The target was a helix-turn-helix domain protein from Methanothrix, possibly a single domain of it.

Target sequence: MSSDKKAETRWWDGAVGHRYALEVLQHPLRRRMLILIANGIKETDQIAMKLGLAAPLAEYHLQMLEKALVIEQAEGGWGITPTGELYLEHVEAKR

Starting nanobody, numbered sequentially along the chain: QVQLVESGGGPVEAGGSLRLSCAASGRTDRISDMAWFRQAPGKEREFLSVLNWRTGFTSIADSVKGRFTMSRDPAKITVYLQMNGLKPEDTAVYYCAATLRGYESDSDNELDLFDWGQGTQVTVSS

This is the structural model for those sequences.
């Protein structure tokens, strides 16, 4: 755990990180965001528009997904991580 | 489900302050997020602020940033909206809302994912 990144590092500590990601993904809007991002919708404003969310509310949920390490910032916007792809398999029945 | 009861609304003069409270009961062990919205007559319900229950992290709409602050008391399972510098355009019914972990919805409307309080009226006079 790096002292200069302690909050984000603590969110991803083995079993604690896994439980946190599962908790985060119990929220239906966050599951739908993960699916959109996995399908290539990368920009916050576009995600907000597709879900009918005010931009600050969309950003809030995206930050929760990022802290859960299921998405990350990448070139062109948000991208799904390998961890996010694993959880996506468990979300597929809800597409 | 969770029951939400707002309080602290009422008349206030422009430039004044109010603090709204929202106490939660019922399935509070499942609360994921709590939020404040408002609805002025003839307008759509407007998002103001959201708080993550686990961490206390908040986000606030640009329209009220700098004037409104959301906070919580975990022991009382209560959230607050501190409203400063109130203007006549802040006149509205203010709603507390919550999302629960594990709730499933087929709706594309994000407002359907919330449990809602009954609302509290804020009236800002000139």
């Amino acid at each position: 755990m790096s002292s200069d990144k302690k909050a984000e590092t603590r969110w991803w500590d083995g079993a604690v990180g896994h439980r946190y990601a599962l908790e985060v993904l119990q929220h239906p809007l966050r599951r739908r965001m993960l699916i959109l991002i996995a399908n290539g919708i990368k920009e916050t404003d576009q995600i907000a528009m597709k879900l009918g969310l005010a931009a600050p509310l969309a950003e809030y949920h995206l930050q929760m997904l990022e802290k859960a390490l299921v998405i990350e910032q990448a070139e062109g916007g948000w991208g799904i991580t390998p961890t996010g792809e694993l959880y996506l398999e468990h979300v597929e029945a809800k597409r | 489900q969770v029951q939400l009861v707002e309080s602290g609304g009422g008349p206030v003069e422009a430039g004044g302050s109010l603090r709204l409270s929202c106490a939660a009961s019922g399935r509070t062990d499942r609360i994921s997020d709590m939020a404040w919205f408002r609805q002025a007559p003839g307008k759509e319900r407007e998002f103001l602020s959201v708080l993550n229950w686990r961490t206390g992290f908040t986000s606030i709409a640009d329209s009220v940033k700098g004037r409104f602050t959301m906070s919580r008391d975990p022991a009382k399972i209560t959230v607050y909206l501190q409203m400063n510098g109130l203007k006549p355009e802040d006149t509205a019914v203010y709603y507390c809302a919550a999302t629960l972990r594990g709730y499933e919805s087929d709706s594309d409307n994000e407002l359907d994912l919330f449990d809602w309080g009954q609302g509290t009226q804020v009236t800002v006079s000139s």

All structures and binding effects described here were predicted by computation, and none was measured.

The first round changed the binder's threonine 55 to glutamine and serine 107 to alanine, and predicted affinity stayed about the same. In CDR2, Thr55 had no steady contact, and glutamine only grazed the target's Tyr20 and Met64, while the binder's Phe57 lost its packing on Met64. In CDR3, residue 107 hydrogen-bonded to the target's Arg32 through its backbone, which alanine did equally well. The starting design remained the parent.

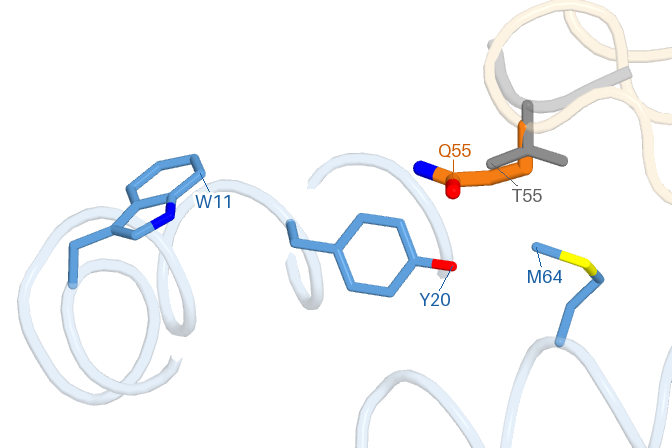
Threonine 55 to glutamine near Trp11, Tyr20 and Met64, with the old side chain gray, the new one orange and target residues blue. Only one of the repeated predictions is pictured each time, with dashes for its possible hydrogen bonds; the discussion ignores those that don't recur across predictions.

Round two changed arginine 101 to leucine in CDR3 and was computed to be neutral. Arginine had packed on the target's Gln26, and leucine packed on Glu23 instead. The positive charge appeared dispensable, but the parent was kept.

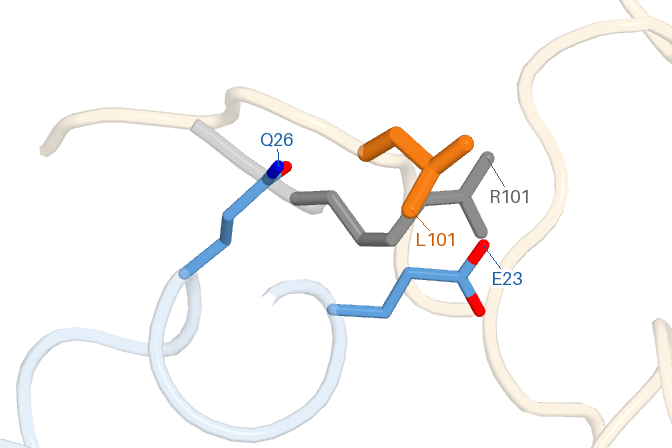
Arginine 101 to leucine, with the target's Glu23 and Gln26.

Asparagine 52 to tryptophan and serine 107 to tryptophan together gave a poorer predicted binder in round three. In the parent, CDR2's Asn52 packed on the target's Tyr60 and Met64 and made a backbone hydrogen bond to Tyr60, while Ser107 bonded to Arg32. The variant could not be placed reliably and was dropped. Either large ring might have crowded the interface.

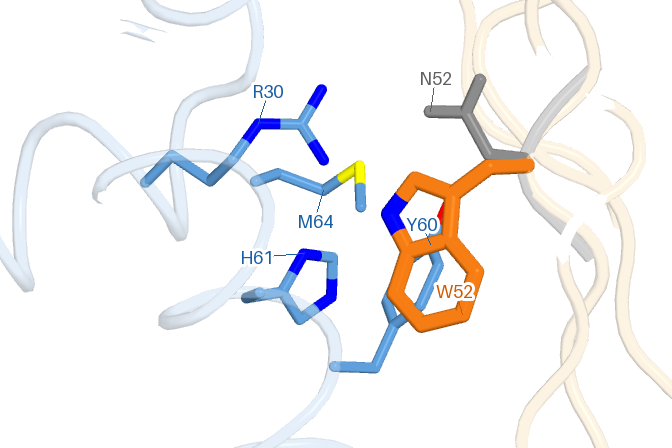
Asparagine 52 to tryptophan, laid onto the earlier pose beside the target's Arg30, Tyr60, His61 and Met64.

Round four tried arginine 54 to lysine in CDR2, with little change in predicted affinity. Arginine had packed on the target's Tyr20 and formed a salt bridge with Glu23. Lysine preserved the charge, but the modelled pose was too uncertain to say whether the bridge survived. The parent stayed.

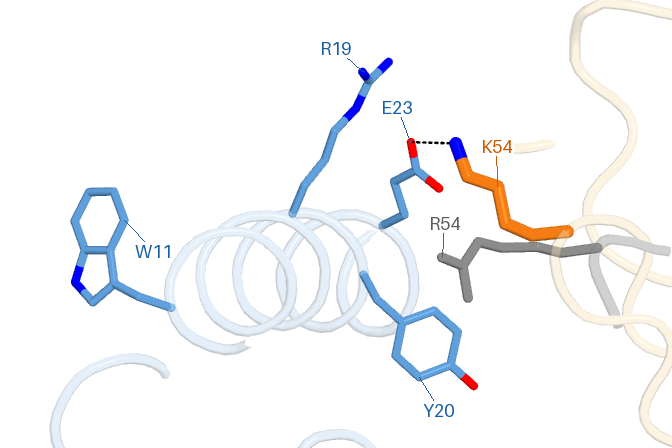
Arginine 54 to lysine near the target's Trp11, Arg19, Tyr20 and Glu23.

In round five, aspartate 33 to glycine in CDR1 was expected neither to help nor to hurt. Aspartate had formed a salt bridge with the target's Arg30, hydrogen-bonded to His27 and Tyr60, and packed on Tyr60. Glycine offered only a backbone bond to Tyr60, and the pose shifted. The binder's Ser32 picked up the target's Tyr60 and Met64, while its Asn52 lost contacts with both and its Arg54 lost the bridge to Glu23. The rearrangement may have compensated for the missing side chain. Glycine was not adopted.

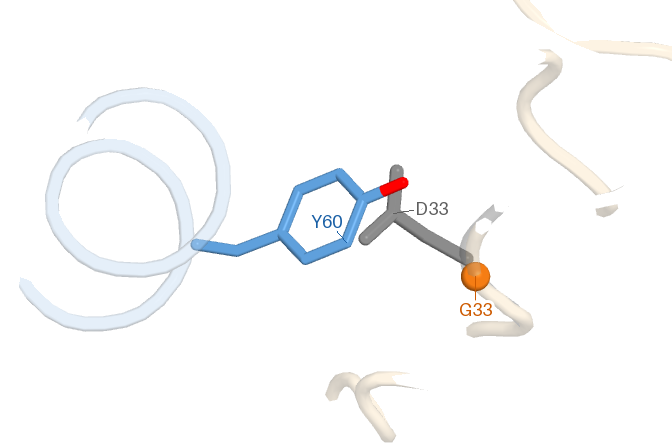
Aspartate 33 to glycine at the target's Tyr60, with the old binder laid onto the new pose.

Round six changed phenylalanine 114 to tyrosine in CDR3, and the result was a better predicted binder. Phenylalanine had made no steady contact, and tyrosine, longer by a hydroxyl group, just brushed the target's Leu57. So faint a contact did not really explain the gain. This variant became the parent.

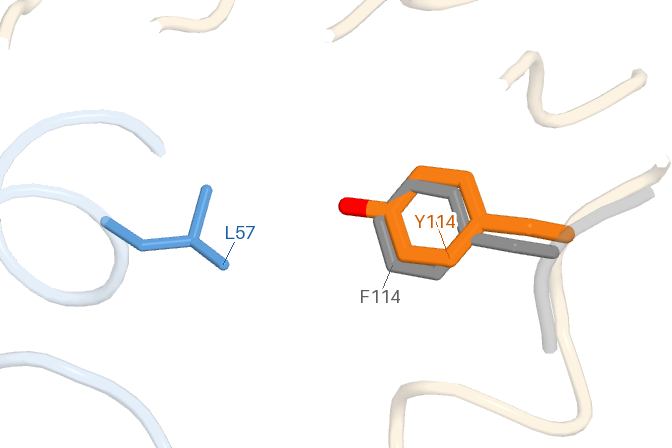
Phenylalanine 114 to tyrosine, with the target's Leu57.

Phenylalanine 57 to isoleucine and glutamate 110 to alanine, paired in round seven, were computed to be unfavorable. The binder's Phe57 had lain across Tyr60, Gln63 and Met64 on a target helix, where isoleucine found no steady contact. In CDR3, Glu110 had packed on the target's Leu29, Leu53 and Leu57. Alanine kept Leu53 and gained packing and a backbone bond with Leu51, but lost the other leucines. New hydrogen bonds appeared from the binder's Thr99 and Ser105, while its Asn52 and Ser59 lost contacts. Reduced packing at either site could have been responsible, and the pair was discarded.

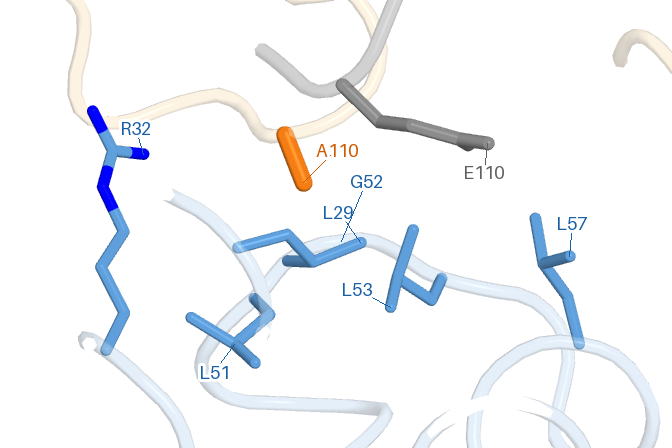
Glutamate 110 to alanine among the target's Leu29, Leu51, Leu53 and Leu57.

Predicted affinity hardly moved in round eight, which changed arginine 54 to asparagine. The short, neutral side chain gave up both the packing on the target's Tyr20 and the salt bridge, barely reaching Glu23. That suggested the bridge contributed little, as is common for charge pairs exposed to water. The parent was retained.

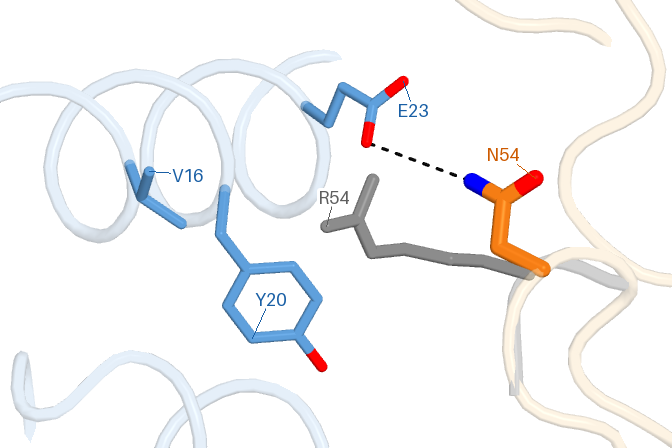
Arginine 54 to asparagine near the target's Val16, Tyr20 and Glu23.

Round nine combined valine 50 to phenylalanine with serine 59 to methionine, both in CDR2, and predicted affinity was far lower. Val50 had packed on the target's Leu57 and Tyr60. Ser59 had also packed on Tyr60 and hydrogen-bonded to the backbone of Pro56. No trustworthy pose emerged, and the variant was dropped. Both replacements added bulk against the same helix, and methionine lacked serine's hydroxyl, so either could have spoiled a close fit.

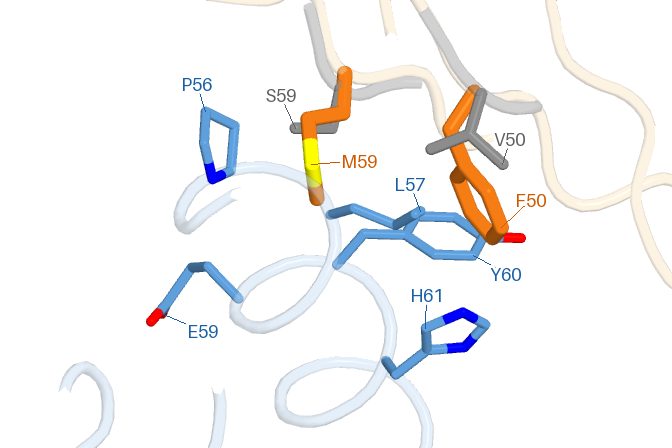
Serine 59 to methionine and valine 50 to phenylalanine, laid onto the earlier pose by the target's Pro56, Leu57 and Tyr60.

Aspartate 33 to tryptophan with phenylalanine 57 to alanine made a much poorer predicted binder in round ten. The pair removed the acid that met the target's Arg30 and Tyr60, and the ring that covered Tyr60, Gln63 and Met64. The variant had no dependable pose and was set aside. Since glycine had been tolerated at 33, tryptophan's bulk or the missing ring at 57 seemed likelier causes than the lost charge alone.

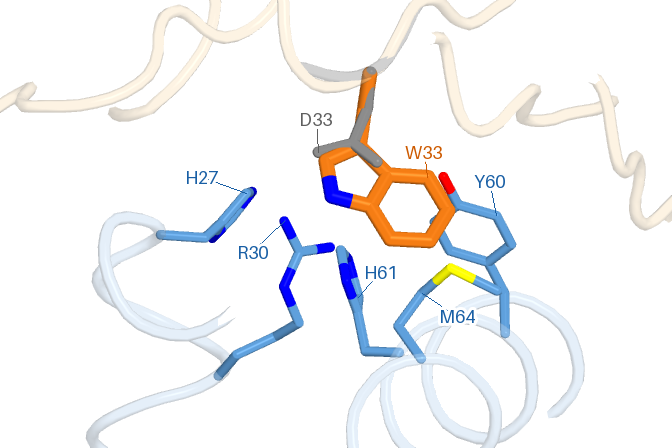
Aspartate 33 to tryptophan, laid onto the earlier pose among the target's His27, Arg30, Tyr60, His61 and Met64.

Round eleven changed glutamate 110 to aspartate and tyrosine 114 to leucine, which together were expected to hurt greatly. Glu110 had rested on the target's Leu29, Leu53 and Leu57, and Tyr114 had grazed Leu57. Aspartate had less hydrocarbon to offer these leucines, and the other substitution removed the tyrosine gained in round six. With the pose uncertain and neither tested alone, the loss could not be assigned. The parent stood.

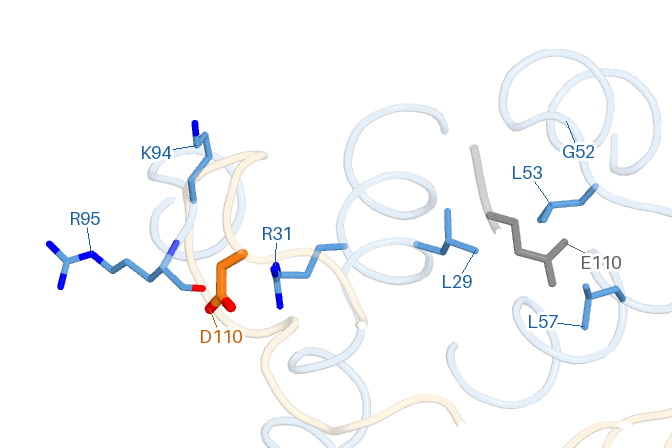
Glutamate 110 to aspartate, laid onto the earlier pose near the target's Leu29, Leu53 and Leu57.

Leucine 113 to serine in CDR3, in round twelve, lowered predicted affinity. Leucine had packed on the target's Pro28 and Leu29, whereas the small, polar serine made no steady contact. The binder's Arg101 also lost packing on the target's Glu23. This lone substitution argued that the nonpolar patch needed covering, and leucine was kept.

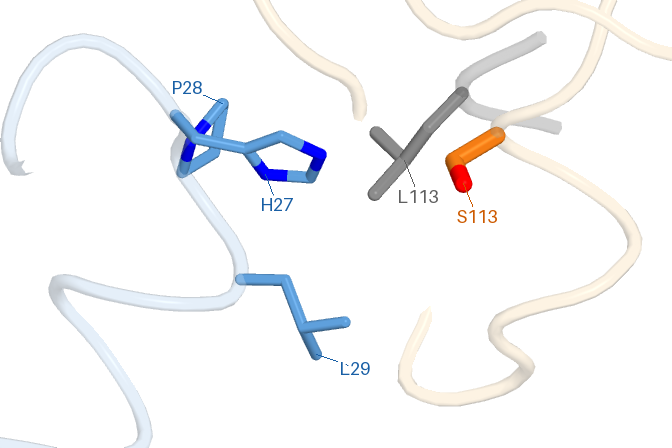
Leucine 113 to serine, with the target's His27, Pro28 and Leu29.

Round thirteen paired threonine 58 to glutamine with glutamate 110 to tyrosine and was computed to be favorable. In CDR2, residue 58 went from no steady contact to a light touch on the target's Tyr60. Tyr110 kept the packing on Leu29, Leu53 and Leu57 and added Gly52. Elsewhere, the binder's Phe57 reached the target's Lys67, its Glu104 paired with Lys94, and its Ser105 made a backbone bond to Arg32. An aromatic ring plausibly suited the leucines better than an acid, although its effect was not isolated. Both substitutions entered the parent.

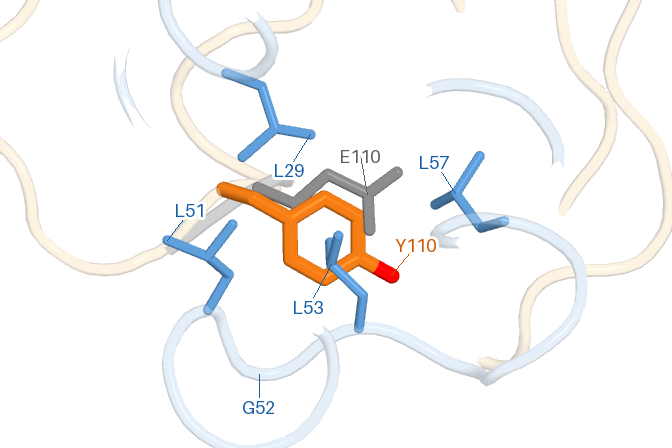
Glutamate 110 to tyrosine among the target's Leu29, Gly52, Leu53 and Leu57.

Phenylalanine 57 to methionine left predicted affinity about level in round fourteen. The ring had packed on the target's Tyr60, Gln63 and Lys67, and methionine settled on Gln63 and Met64. The binder's Glu104 lost its bridge to Lys94. A flexible hydrophobic chain apparently could stand in for the ring, but the parent was unchanged.

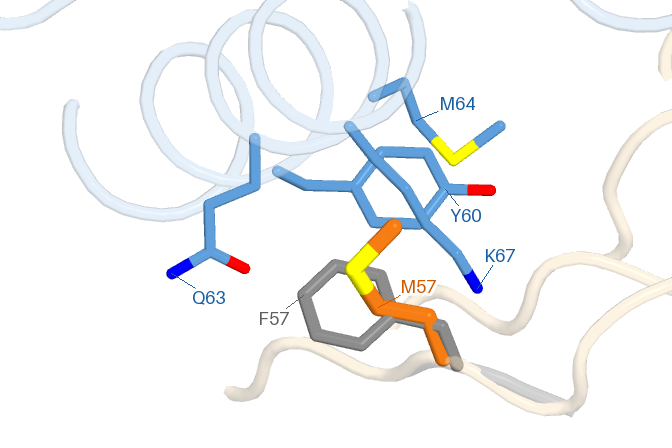
Phenylalanine 57 to methionine beside the target's Tyr60, Gln63, Met64 and Lys67.

Round fifteen brought threonine 55 to aspartate together with arginine 101 to leucine, and predicted affinity was higher. Where threonine had no steady partner, Asp55 formed a salt bridge with the target's Lys67. Leu101 kept the packing on Gln26 and added Glu23. The binder's Asp33 and Arg54 gained contacts with the target's His27 and Glu23 respectively, while its Phe57 left Lys67 and its Glu104 left Lys94. Leucine alone had been neutral in round two, which pointed toward the new charge pair, though that test used an earlier parent. Both substitutions were carried forward.

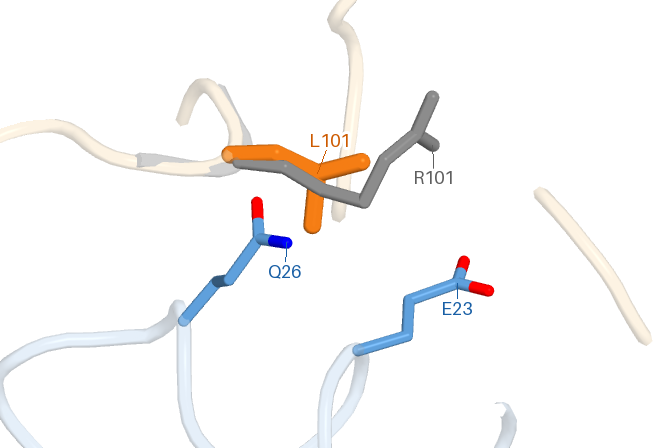
Arginine 101 to leucine beside the target's Glu23 and Gln26.

In round sixteen, glycine 102 to glutamate in CDR3 was computed to make little difference. Glycine had made a backbone-to-backbone hydrogen bond with the target's Gln26. Glutamate packed on Gln26 instead, and the binder's Leu101 lost its own packing there. The trade seemed roughly even, and glycine stayed.

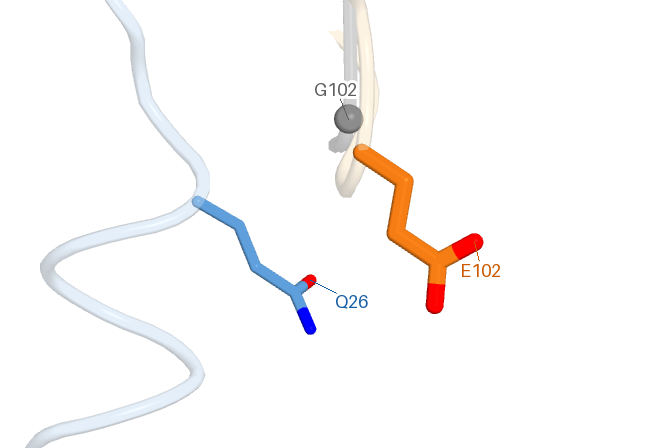
Glycine 102 to glutamate, with the target's Gln26.

Threonine 99 to proline in CDR3, in round seventeen, was expected to help. Both residues packed on the target's His27, so the main changes lay elsewhere. The binder's Tyr103 gained a backbone bond to the target's Arg31, its Leu113 reached Arg32, and its Asp33 exchanged a hydrogen bond to His27 for packing. Its Asn52 and Arg54 lost some packing. Because proline restricts the backbone, it may have held CDR3 in a shape that fitted the target. This variant became the parent.

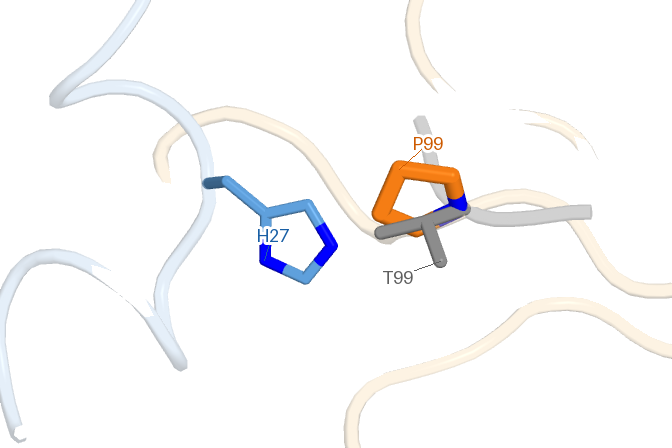
Threonine 99 to proline, with the target's His27.

Round eighteen changed phenylalanine 57 to leucine, giving a comparable predicted binder. The new side chain kept the packing on the target's Tyr60 and Met64 but lost Gln63, while the binder's Asn52 regained packing on Tyr60. As with methionine, a sizeable nonpolar group seemed sufficient. Phenylalanine was retained.

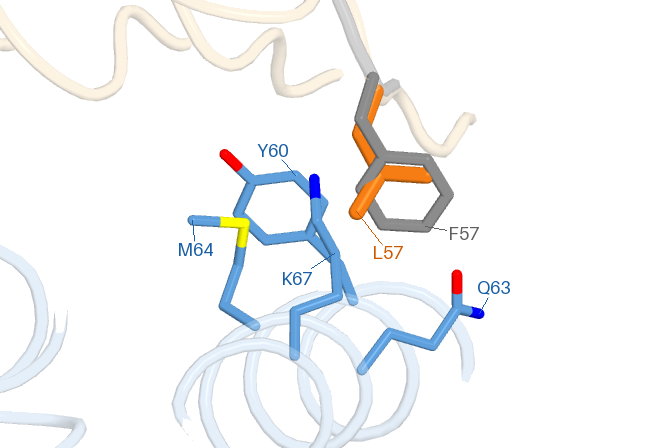
Phenylalanine 57 to leucine beside the target's Tyr60, Gln63, Met64 and Lys67.

The best design overall came from round seventeen and carried Asp55, Gln58, Pro99, Leu101, Tyr110 and Tyr114. It was a far better predicted binder than the start, with a confidently modelled interface.

Final sequence: QVQLVESGGGPVEAGGSLRLSCAASGRTDRISDMAWFRQAPGKEREFLSVLNWRDGFQSIADSVKGRFTMSRDPAKITVYLQMNGLKPEDTAVYYCAAPLLGYESDSDNYLDLYDWGQGTQVTVSS

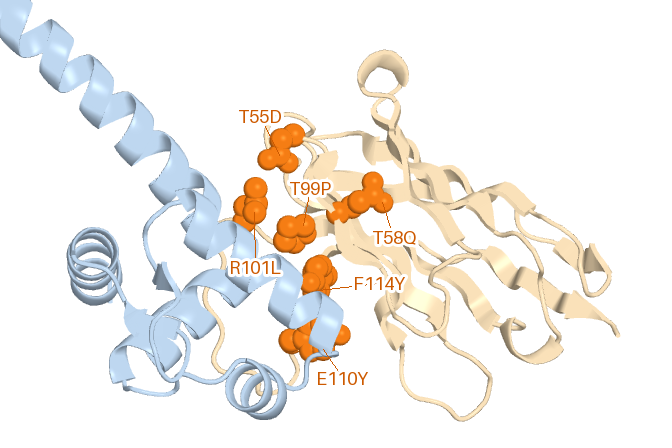
The whole final complex, with the target pale blue, the binder pale orange and the side chains that differ from the start as orange spheres.

The predictions favored nonpolar cover for the target's Pro28, Leu29, Leu53 and Leu57. On the binder, that meant leucine at 113 and tyrosine at 110, with framework Phe47 resting on the target's Ala54, Pro56 and Leu57. Tyrosine at 114 and proline at 99 were each favorable alone, for less certain reasons.

Around the target's Tyr60, the favored design kept compact residues at binder positions 33, 50, 52 and 59, and phenylalanine at 57, where methionine or leucine also served. Its Asp55 and Asp33 met the target's Lys67 and Arg30, although the latter acid was dispensable in a shifted pose. The binder's arginines at 54 and 101 could be replaced, and its CDR3 bonded to the target's Gln26, Arg31 and Arg32 through backbone atoms.

The clearest thing the predictions disfavored was a small polar residue at 113. They also cautioned against bulky residues crowding the target's Tyr60, isoleucine or alanine at binder position 57, and short side chains at 110, though those warnings all came from paired substitutions.